# Redesigning a nanobody against a Microbacterium DUF1653 protein

A leucine on a helix, flanked by an aspartate and an arginine, marks this site on a DUF1653 domain-containing protein from Microbacterium: a greasy side chain between opposite charges. The binder is a nanobody of 118 residues. All structures here are computed, so read every effect on binding as a prediction, not a measurement.

Target sequence: MGLPSGAQGGSHRRREDNMDRVIDPRFESRQVTDDEWLIVDHRYGPNDLRGTVACVYRVEDGVVDVVWLRDLPLAGCYQTVFDVLEDIRRFYVHEEHKHLHAV

Starting nanobody: QVQLVESGGGLVQAGGSLRLSCAASGSISSISIMGWYRQAPGKERELVAAIVLQPSPTYYADSVKGRFTISRDNAKNTVYLQMNSLKPEDTAVYYCAALNKSTGELYWGQGTQVTVSS

This is the structural model for those sequences.
Amino acid sequence: MGLPSGAQGGSHRRREDNMDRVIDPRFESRQVTDDEWLIVDHRYGPNDLRGTVACVYRVEDGVVDVVWLRDLPLAGCYQTVFDVLEDIRRFYVHEEHKHLHAV
Amino acid sequence: QVQLVESGGGLVQAGGSLRLSCAASGSISSISIMGWYRQAPGKERELVAAIVLQPSPTYYADSVKGRFTISRDNAKNTVYLQMNSLKPEDTAVYYCAALNKSTGELYWGQGTQVTVSS
């Protein structure tokens, strides 16, 4: 139930000025308990609540439910935490393309 | 727009206890997580404890685990930080913060001073 630290690469705060095409992933799932994950956004530092995207919980039938900490127009239930993470990544790629074409 | 009002700070001897309160008002449906930060003179502001408002999992910094407890009163839109076994290194201004899930930005309180004397 904490906000665990991610991989060392994700904590480089000055290098988070950031290009989509850098191999360091912007979004990471961190397992908090056997049944619980936190999705974090590495655009923000490890002590910044703005970097919390979602809490993800395993439920009885093996799928995961999502509590969104940031409003995203995405599903509330997925087969795996990986699917949540991929849907977040896909959403932000799409949003980035929209901003490149906006005035 | 959300207003956060902290209370409960003060002067206490080492080993003592304090309870901080943070009452939220305004457009509170936009808040997904609330927490407490602290900032000692000359140091960076650090996250101390946080609570997701539903279903209420909590987070604690390692330095306060077992001594501090964050909790919520849903009826009053208030979060509390119970601080036990206080140490001089807990001396800081404590700030309530709330995450706006619609904008991704934080609301901040004004801060409340906690001073722990030896």

Numbering runs sequentially along each chain, not by an antibody scheme. The landmark leucine is target Leu49, surrounded by binder Tyr37 and Leu47 from the framework and Leu99 and Leu106 from the CDR3 loop. CDR3 also forms salt bridges with target Arg50 and Asp71. CDR1 meets target Leu69, and CDR2 rests on target Tyr57, Val67 and Leu69.

## L106Y

Grafting L106Y onto the starting design loosens its predicted grip. In CDR3, tyrosine still lies against target Leu49 and Arg50, and adds hydrogen bonds to Asp48 and the Leu49 backbone. However, binder Ser32 leaves target Leu69, and binder Lys101 loses its backbone hydrogen bond with target Asp71. Accommodating the ring may shift the nanobody, so a local gain costs contacts elsewhere.

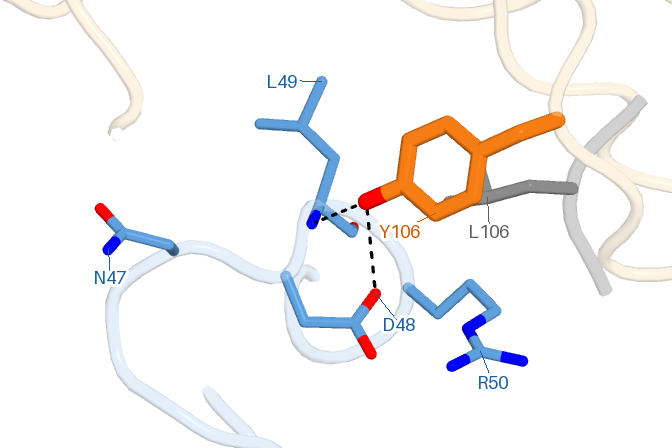
L106Y beside target Asp48, Leu49 and Arg50, with the old side chain gray, the new one orange and the target blue. These views use one predicted model apiece and draw its polar contacts as dashes; some don't hold up in repeat predictions, and the text doesn't count them.

## G104L

In the G104L mutant, the modeled hold is about unchanged. CDR3's Gly104 only grazes target Arg50, whereas leucine reaches Arg70. The added contact brings no clear benefit, and the starting design stays.

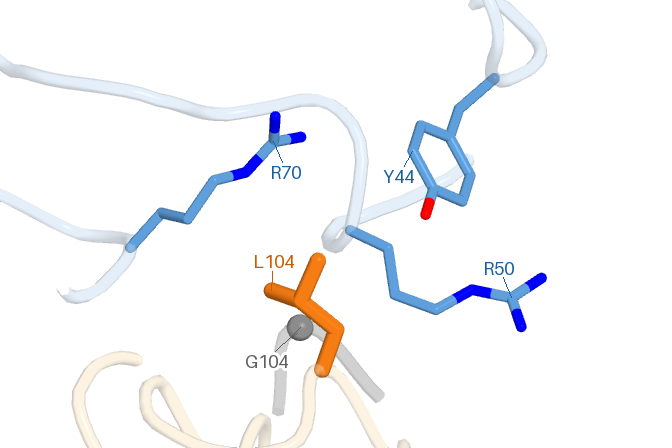
G104L near target Tyr44, Arg50 and Arg70.

## Q54E

For Q54E, the prediction is no real difference. This CDR2 glutamine skims target Val67, and glutamate skims both Val67 and Tyr57. With so little contact, the new charge probably stays in water. The mutant is not kept.

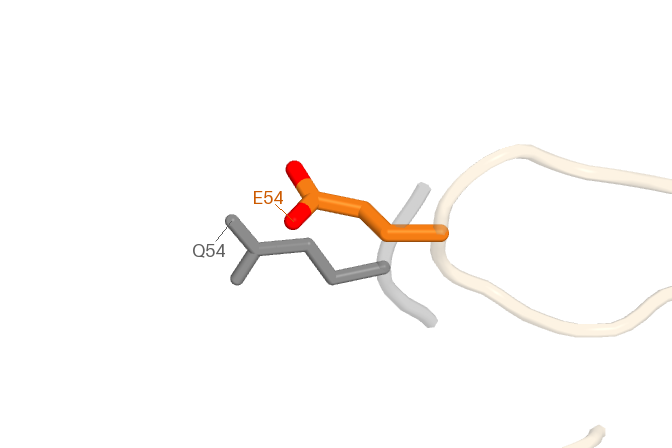
Q54E, with no target residue close enough to draw.

## L99F

Predicted binding by the L99F mutant trails that of the starting design. Leucine touches target Leu49 and Arg50, but phenylalanine keeps only Arg50, and binder Lys101 loses its backbone bond to target Asp71. The rigid ring may seat CDR3 poorly.

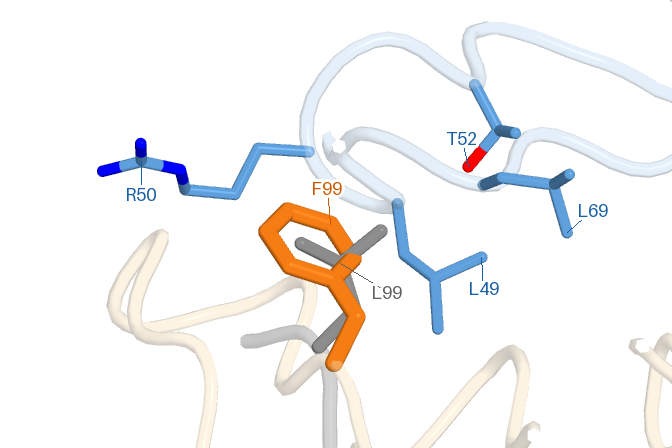
L99F among target Leu49, Arg50, Thr52 and Leu69.

## Y59D, L99F, S102A and E105Q

Combining Y59D, L99F, S102A and E105Q yields a binder expected to grip far less firmly. Asp59 in CDR2 gains a salt bridge to target Arg30. In CDR3, though, Phe99 loses target Leu49, Ala102 cannot hydrogen-bond to target Asp71, and neutral Gln105 gives up the salt bridge to target Arg50. These losses plausibly compound the cost of L99F.

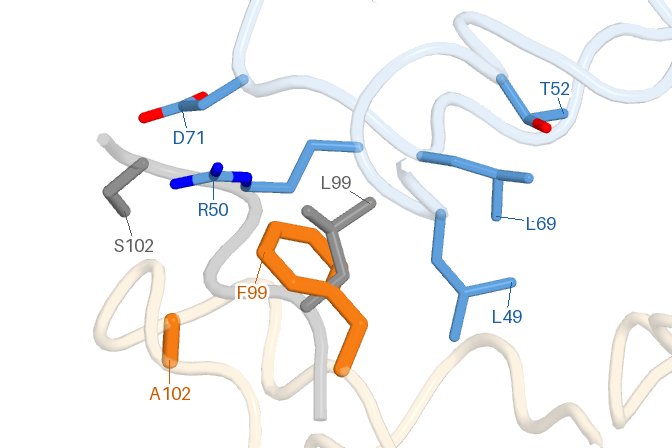
L99F and S102A with target Leu49, Arg50 and Asp71.

## S32D, Q54L and P55F

With S32D, Q54L and P55F, the predicted interaction is severely undermined. Originally, Ser32 in CDR1 hydrogen-bonds to the target's Leu69 backbone, and Pro55 in CDR2 rests on target Tyr57 and Val67. The mutant cannot be placed reliably, so no new contacts explain the drop.

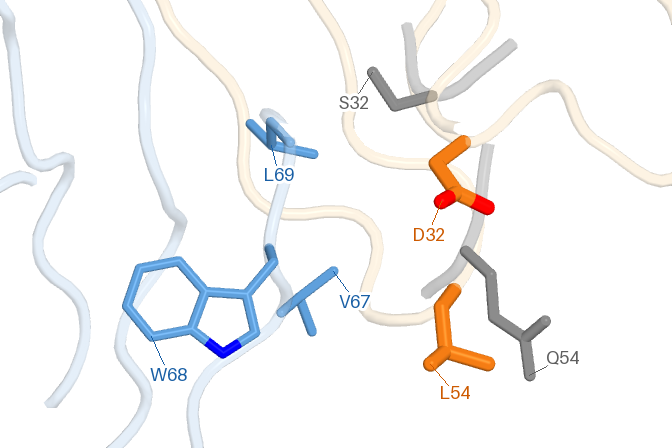
S32D and Q54L near target Val67, Trp68 and Leu69.

## P55V, P57I, N100D and G104L

Grafting P55V, P57I, N100D and G104L onto the starting design improves its predicted grip. In CDR2, Val55 preserves contact with target Tyr57 and Val67, while Ile57 settles on target Glu36 and Cys55, on strands that proline hardly reached. In CDR3, Leu104 meets target Tyr44, Arg50 and Arg70, and Asp100 has no steady partner.

Broader packing may explain the gain, but G104L alone is neutral and the others are not isolated. This becomes the best design so far.

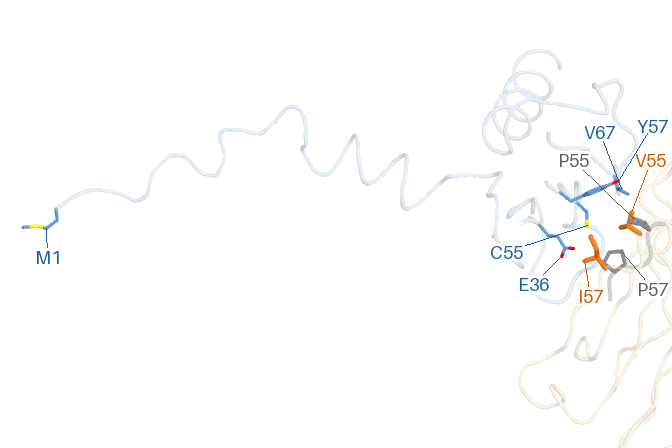
P57I and P55V against target Glu36, Cys55, Tyr57 and Val67.

## I33T, L99Q and K101H

In the mutant carrying I33T, L99Q and K101H, the computed hold is weaker. In CDR1, Ile33 spans target Leu49, Thr52 and Leu69, while threonine reaches only Leu49. Binder His101 keeps the backbone bond with target Asp71 but loses the salt bridge and the contact with Arg70. Binder Gln99 gains a hydrogen bond to the target's Leu69 backbone, apparently too little to compensate.

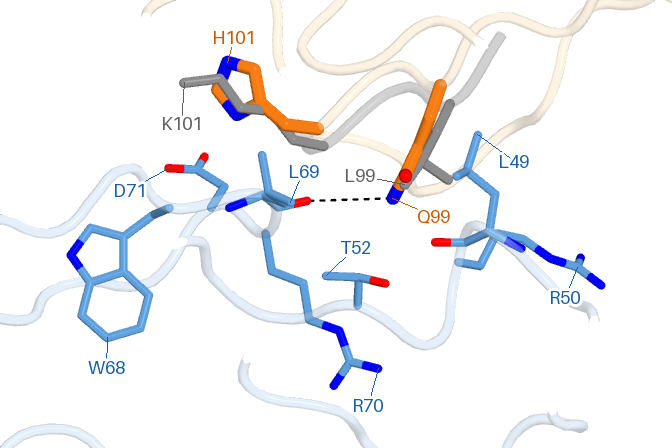
K101H and L99Q with target Leu49, Leu69, Arg70 and Asp71.

## L106T

For L106T, the prediction is weaker binding. Leucine covers target Leu49 and Arg50, but the shorter threonine merely brushes Arg50. Binder Lys101 also loses its backbone bond to target Asp71. Nonpolar reach seems to matter here.

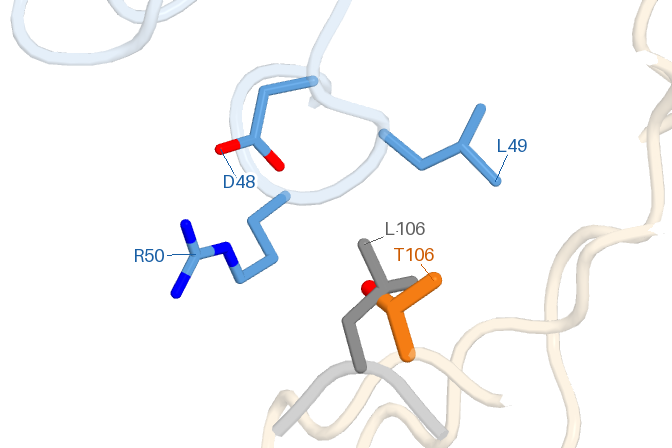
L106T beside target Asp48, Leu49 and Arg50.

## I57L, L99S and L106Y

With I57L, L99S and L106Y, predicted binding falls far behind the best design so far. Binder Leu57 trades target Glu36 and Cys55 for Leu38, and little Ser99 scarcely reaches target Arg50. Binder Tyr106 again hydrogen-bonds to target Asp48 and the Leu49 backbone, but Lys101 loses its salt bridge. The new bonds apparently cannot offset these losses.

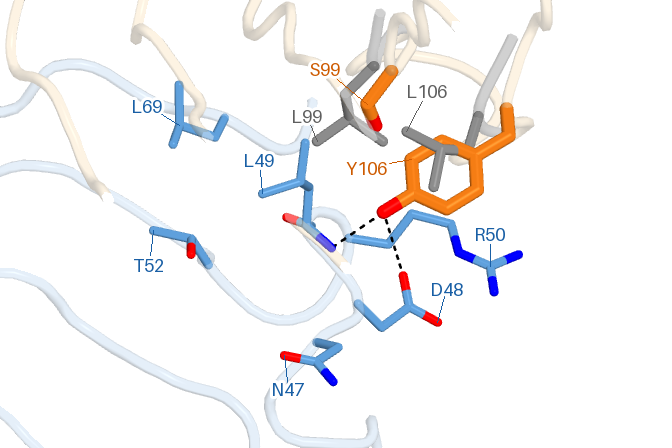
L106Y and L99S around target Asp48, Leu49 and Arg50.

## V55P, I57P, L104G and L106D

Combining V55P, I57P, L104G and L106D yields a binder predicted to grip far less firmly. Three replacements restore starting residues, giving up packing on target Glu36, Cys55, Val67 and Tyr44, among others. Binder Asp106 forms a salt bridge with target Arg50, but abandons Leu49 and sits near the like-charged Asp48, which probably repels it.

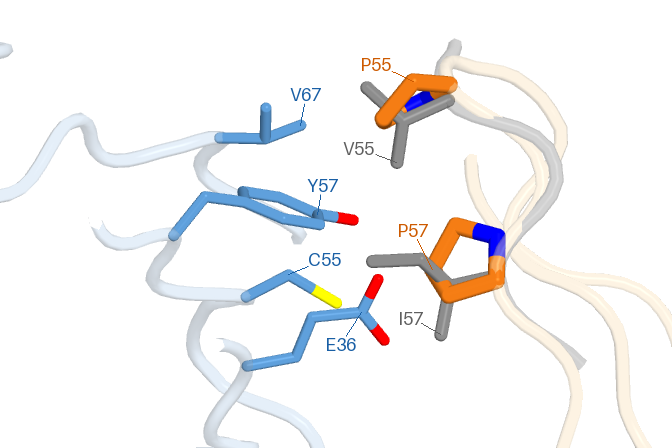
I57P and V55P near target Glu36, Cys55, Tyr57 and Val67.

## I33L

Due to I33L, the modeled interaction is reinforced. Both isomers touch target Leu49, Thr52 and Leu69, so the local contacts do not explain the gain. Moving the branch point away from the CDR1 backbone may ease the fit, and binder Val52 now reaches target Val67. This replacement is carried forward.

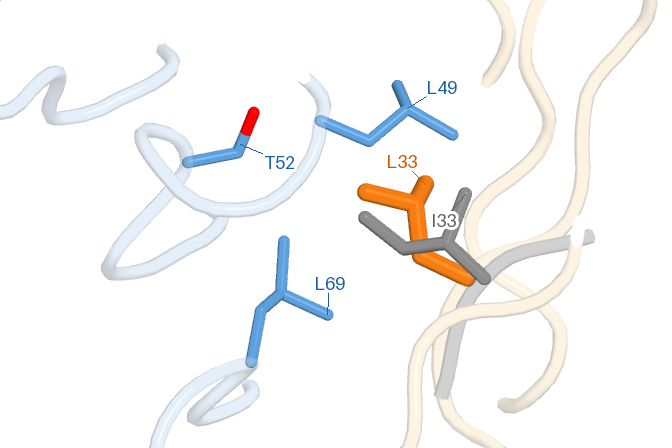
I33L among target Leu49, Thr52 and Leu69.

## L33F, I57T and L99F

Grafting L33F, I57T and L99F onto the best design so far greatly loosens its predicted grip. Binder Phe33 keeps target Leu49 but loses Thr52 and Leu69, while binder Phe99 still touches target Arg50. Binder Thr57 exchanges its strand packing for a hydrogen bond to target Tyr57. Two rings in one neighborhood may crowd the interface just as CDR2 loses support.

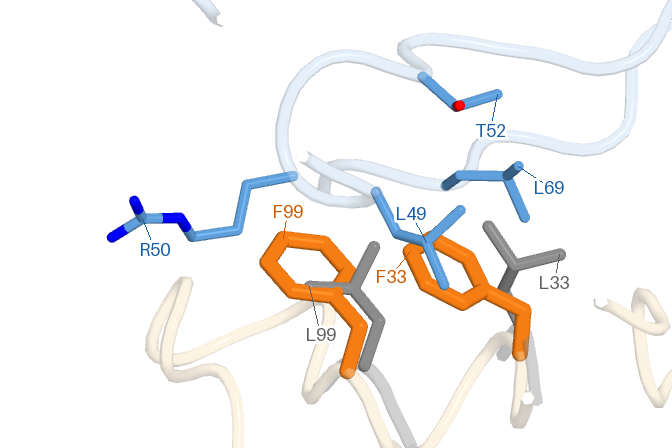
L33F and L99F with target Leu49, Arg50, Thr52 and Leu69.

## L33I, V55S, I57Y and Y59L

In the mutant with L33I, V55S, I57Y and Y59L, the expected hold is weaker. Ile33 reverses a favorable replacement and only grazes its partners. In CDR2, Ser55 hydrogen-bonds to target Tyr57 but leaves Val67, and the new tyrosine at 57 rests on target Val32 and Cys55. Binder Leu59 lacks the hydroxyl that had come to bond with target Thr52. The cost is probably shared.

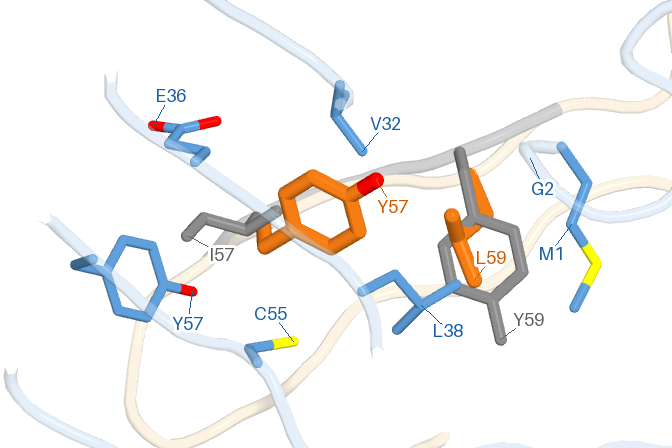
I57Y and Y59L near target Val32, Leu38 and Cys55, with the old binder laid onto the new pose.

## I57V, L104T and L106K

For I57V, L104T and L106K, the prediction is far weaker binding. Binder Val57 loses target Tyr57, and binder Thr104 loses target Arg70. Lys106 mirrors the earlier aspartate: it pairs with target Asp48, approaches the like-charged Arg50 and leaves Leu49. Either charge seems to meet an unfriendly neighbor here.

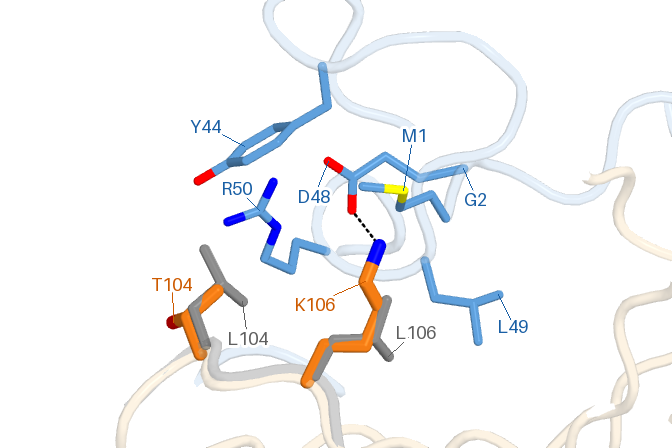
L106K and L104T near target Tyr44, Asp48, Leu49 and Arg50, with the old binder laid onto the new pose.

## S32N, Q54A, S56G and L106I

With S32N, Q54A, S56G and L106I, computed binding trails the best design so far. Binder Asn32 keeps target Leu69, and position 56 still has no steady partner. Ala54 largely withdraws from target Val67, and Ile106 holds target Arg50 but not Leu49. Even leucine's isomer may fit poorly at 106, although this mutant does not isolate it.

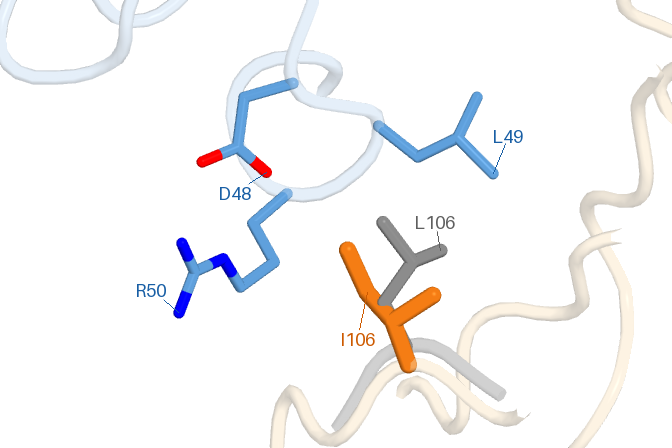
L106I beside target Asp48, Leu49 and Arg50.

## S32D, Q54E and T58A

Due to S32D, Q54E and T58A, the predicted interaction is reinforced, and all three are kept. The contacts do not say why. Binder Asp32 touches target Leu69 more lightly than serine did, Glu54 stays on target Val67, and Ala58 only skims target Val32, as threonine did. Binder Lys101 even loses its salt bridge to target Asp71. S32D also appears in a much poorer mutant, a warning against judging one replacement by its group.

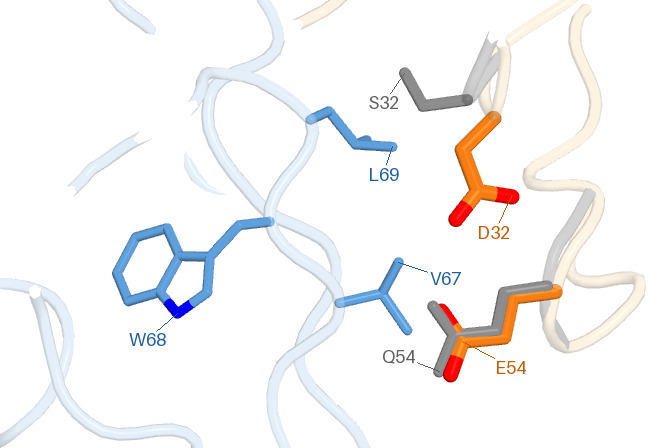
S32D and Q54E near target Val67, Trp68 and Leu69.

## I57V, Y59I and L104F

Grafting I57V, Y59I and L104F onto the best design so far leaves its predicted grip about unchanged. Binder Val57 swaps target Tyr57 for Val32. Binder Ile59 keeps target Val32 and Leu38 but loses the hydrogen bond to Thr52, while binder Phe104 adds target Tyr44. Gains and losses may cancel, and the mutant is not kept.

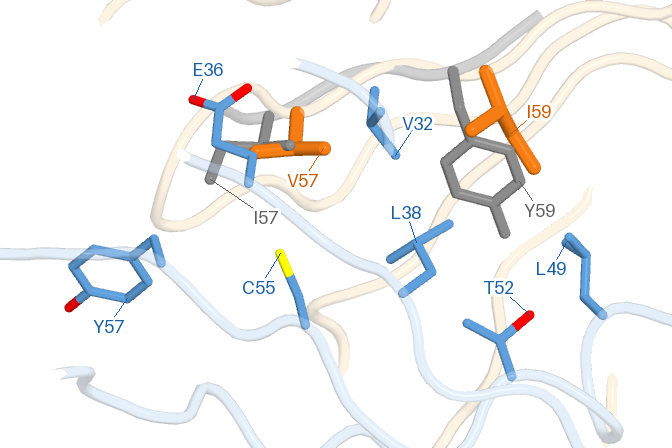
I57V and Y59I near target Val32, Glu36, Leu38, Thr52 and Cys55.

## The final design

The best design overall carries S32D, I33L, Q54E, P55V, P57I, T58A, N100D and G104L. It is predicted to bind far better than the start, with a confidently modeled interface.

Final sequence: QVQLVESGGGLVQAGGSLRLSCAASGSISSIDLMGWYRQAPGKERELVAAIVLEVSIAYYADSVKGRFTISRDNAKNTVYLQMNSLKPEDTAVYYCAALDKSTLELYWGQGTQVTVSS

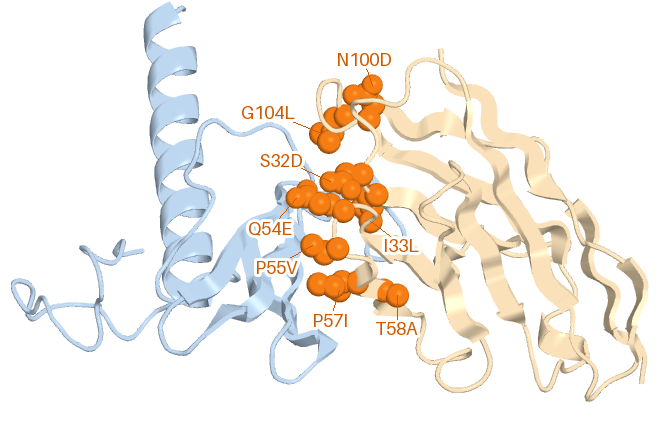
The final complex, with the target pale blue, the binder pale orange and side chains that differ from the start as orange spheres.

## What this target wants

The predictions favor a close nonpolar fit around target Leu49 and Arg50, supplied by binder Tyr37, Leu47 and leucines at 33, 99 and 106. The two framework residues are never varied, but single replacements support the other three: leucine beats isoleucine at 33, phenylalanine at 99, and both tyrosine and threonine at 106.

On the target's strands, they favor hydrophobic CDR2 side chains such as Val55 and Ile57, alongside Val52 and Tyr59, though that evidence comes from combined replacements. Binder position 104 accommodates leucine or phenylalanine against target Arg50 and Arg70. Binder Lys101 contributes a backbone bond to target Asp71, while its salt bridge appears dispensable.

The predictions argue against phenylalanine at binder positions 33 and 99, either charge at 106, and small polar residues in place of the packing side chains. At this site, an extra hydrogen bond or salt bridge is not expected to repay lost nonpolar fit.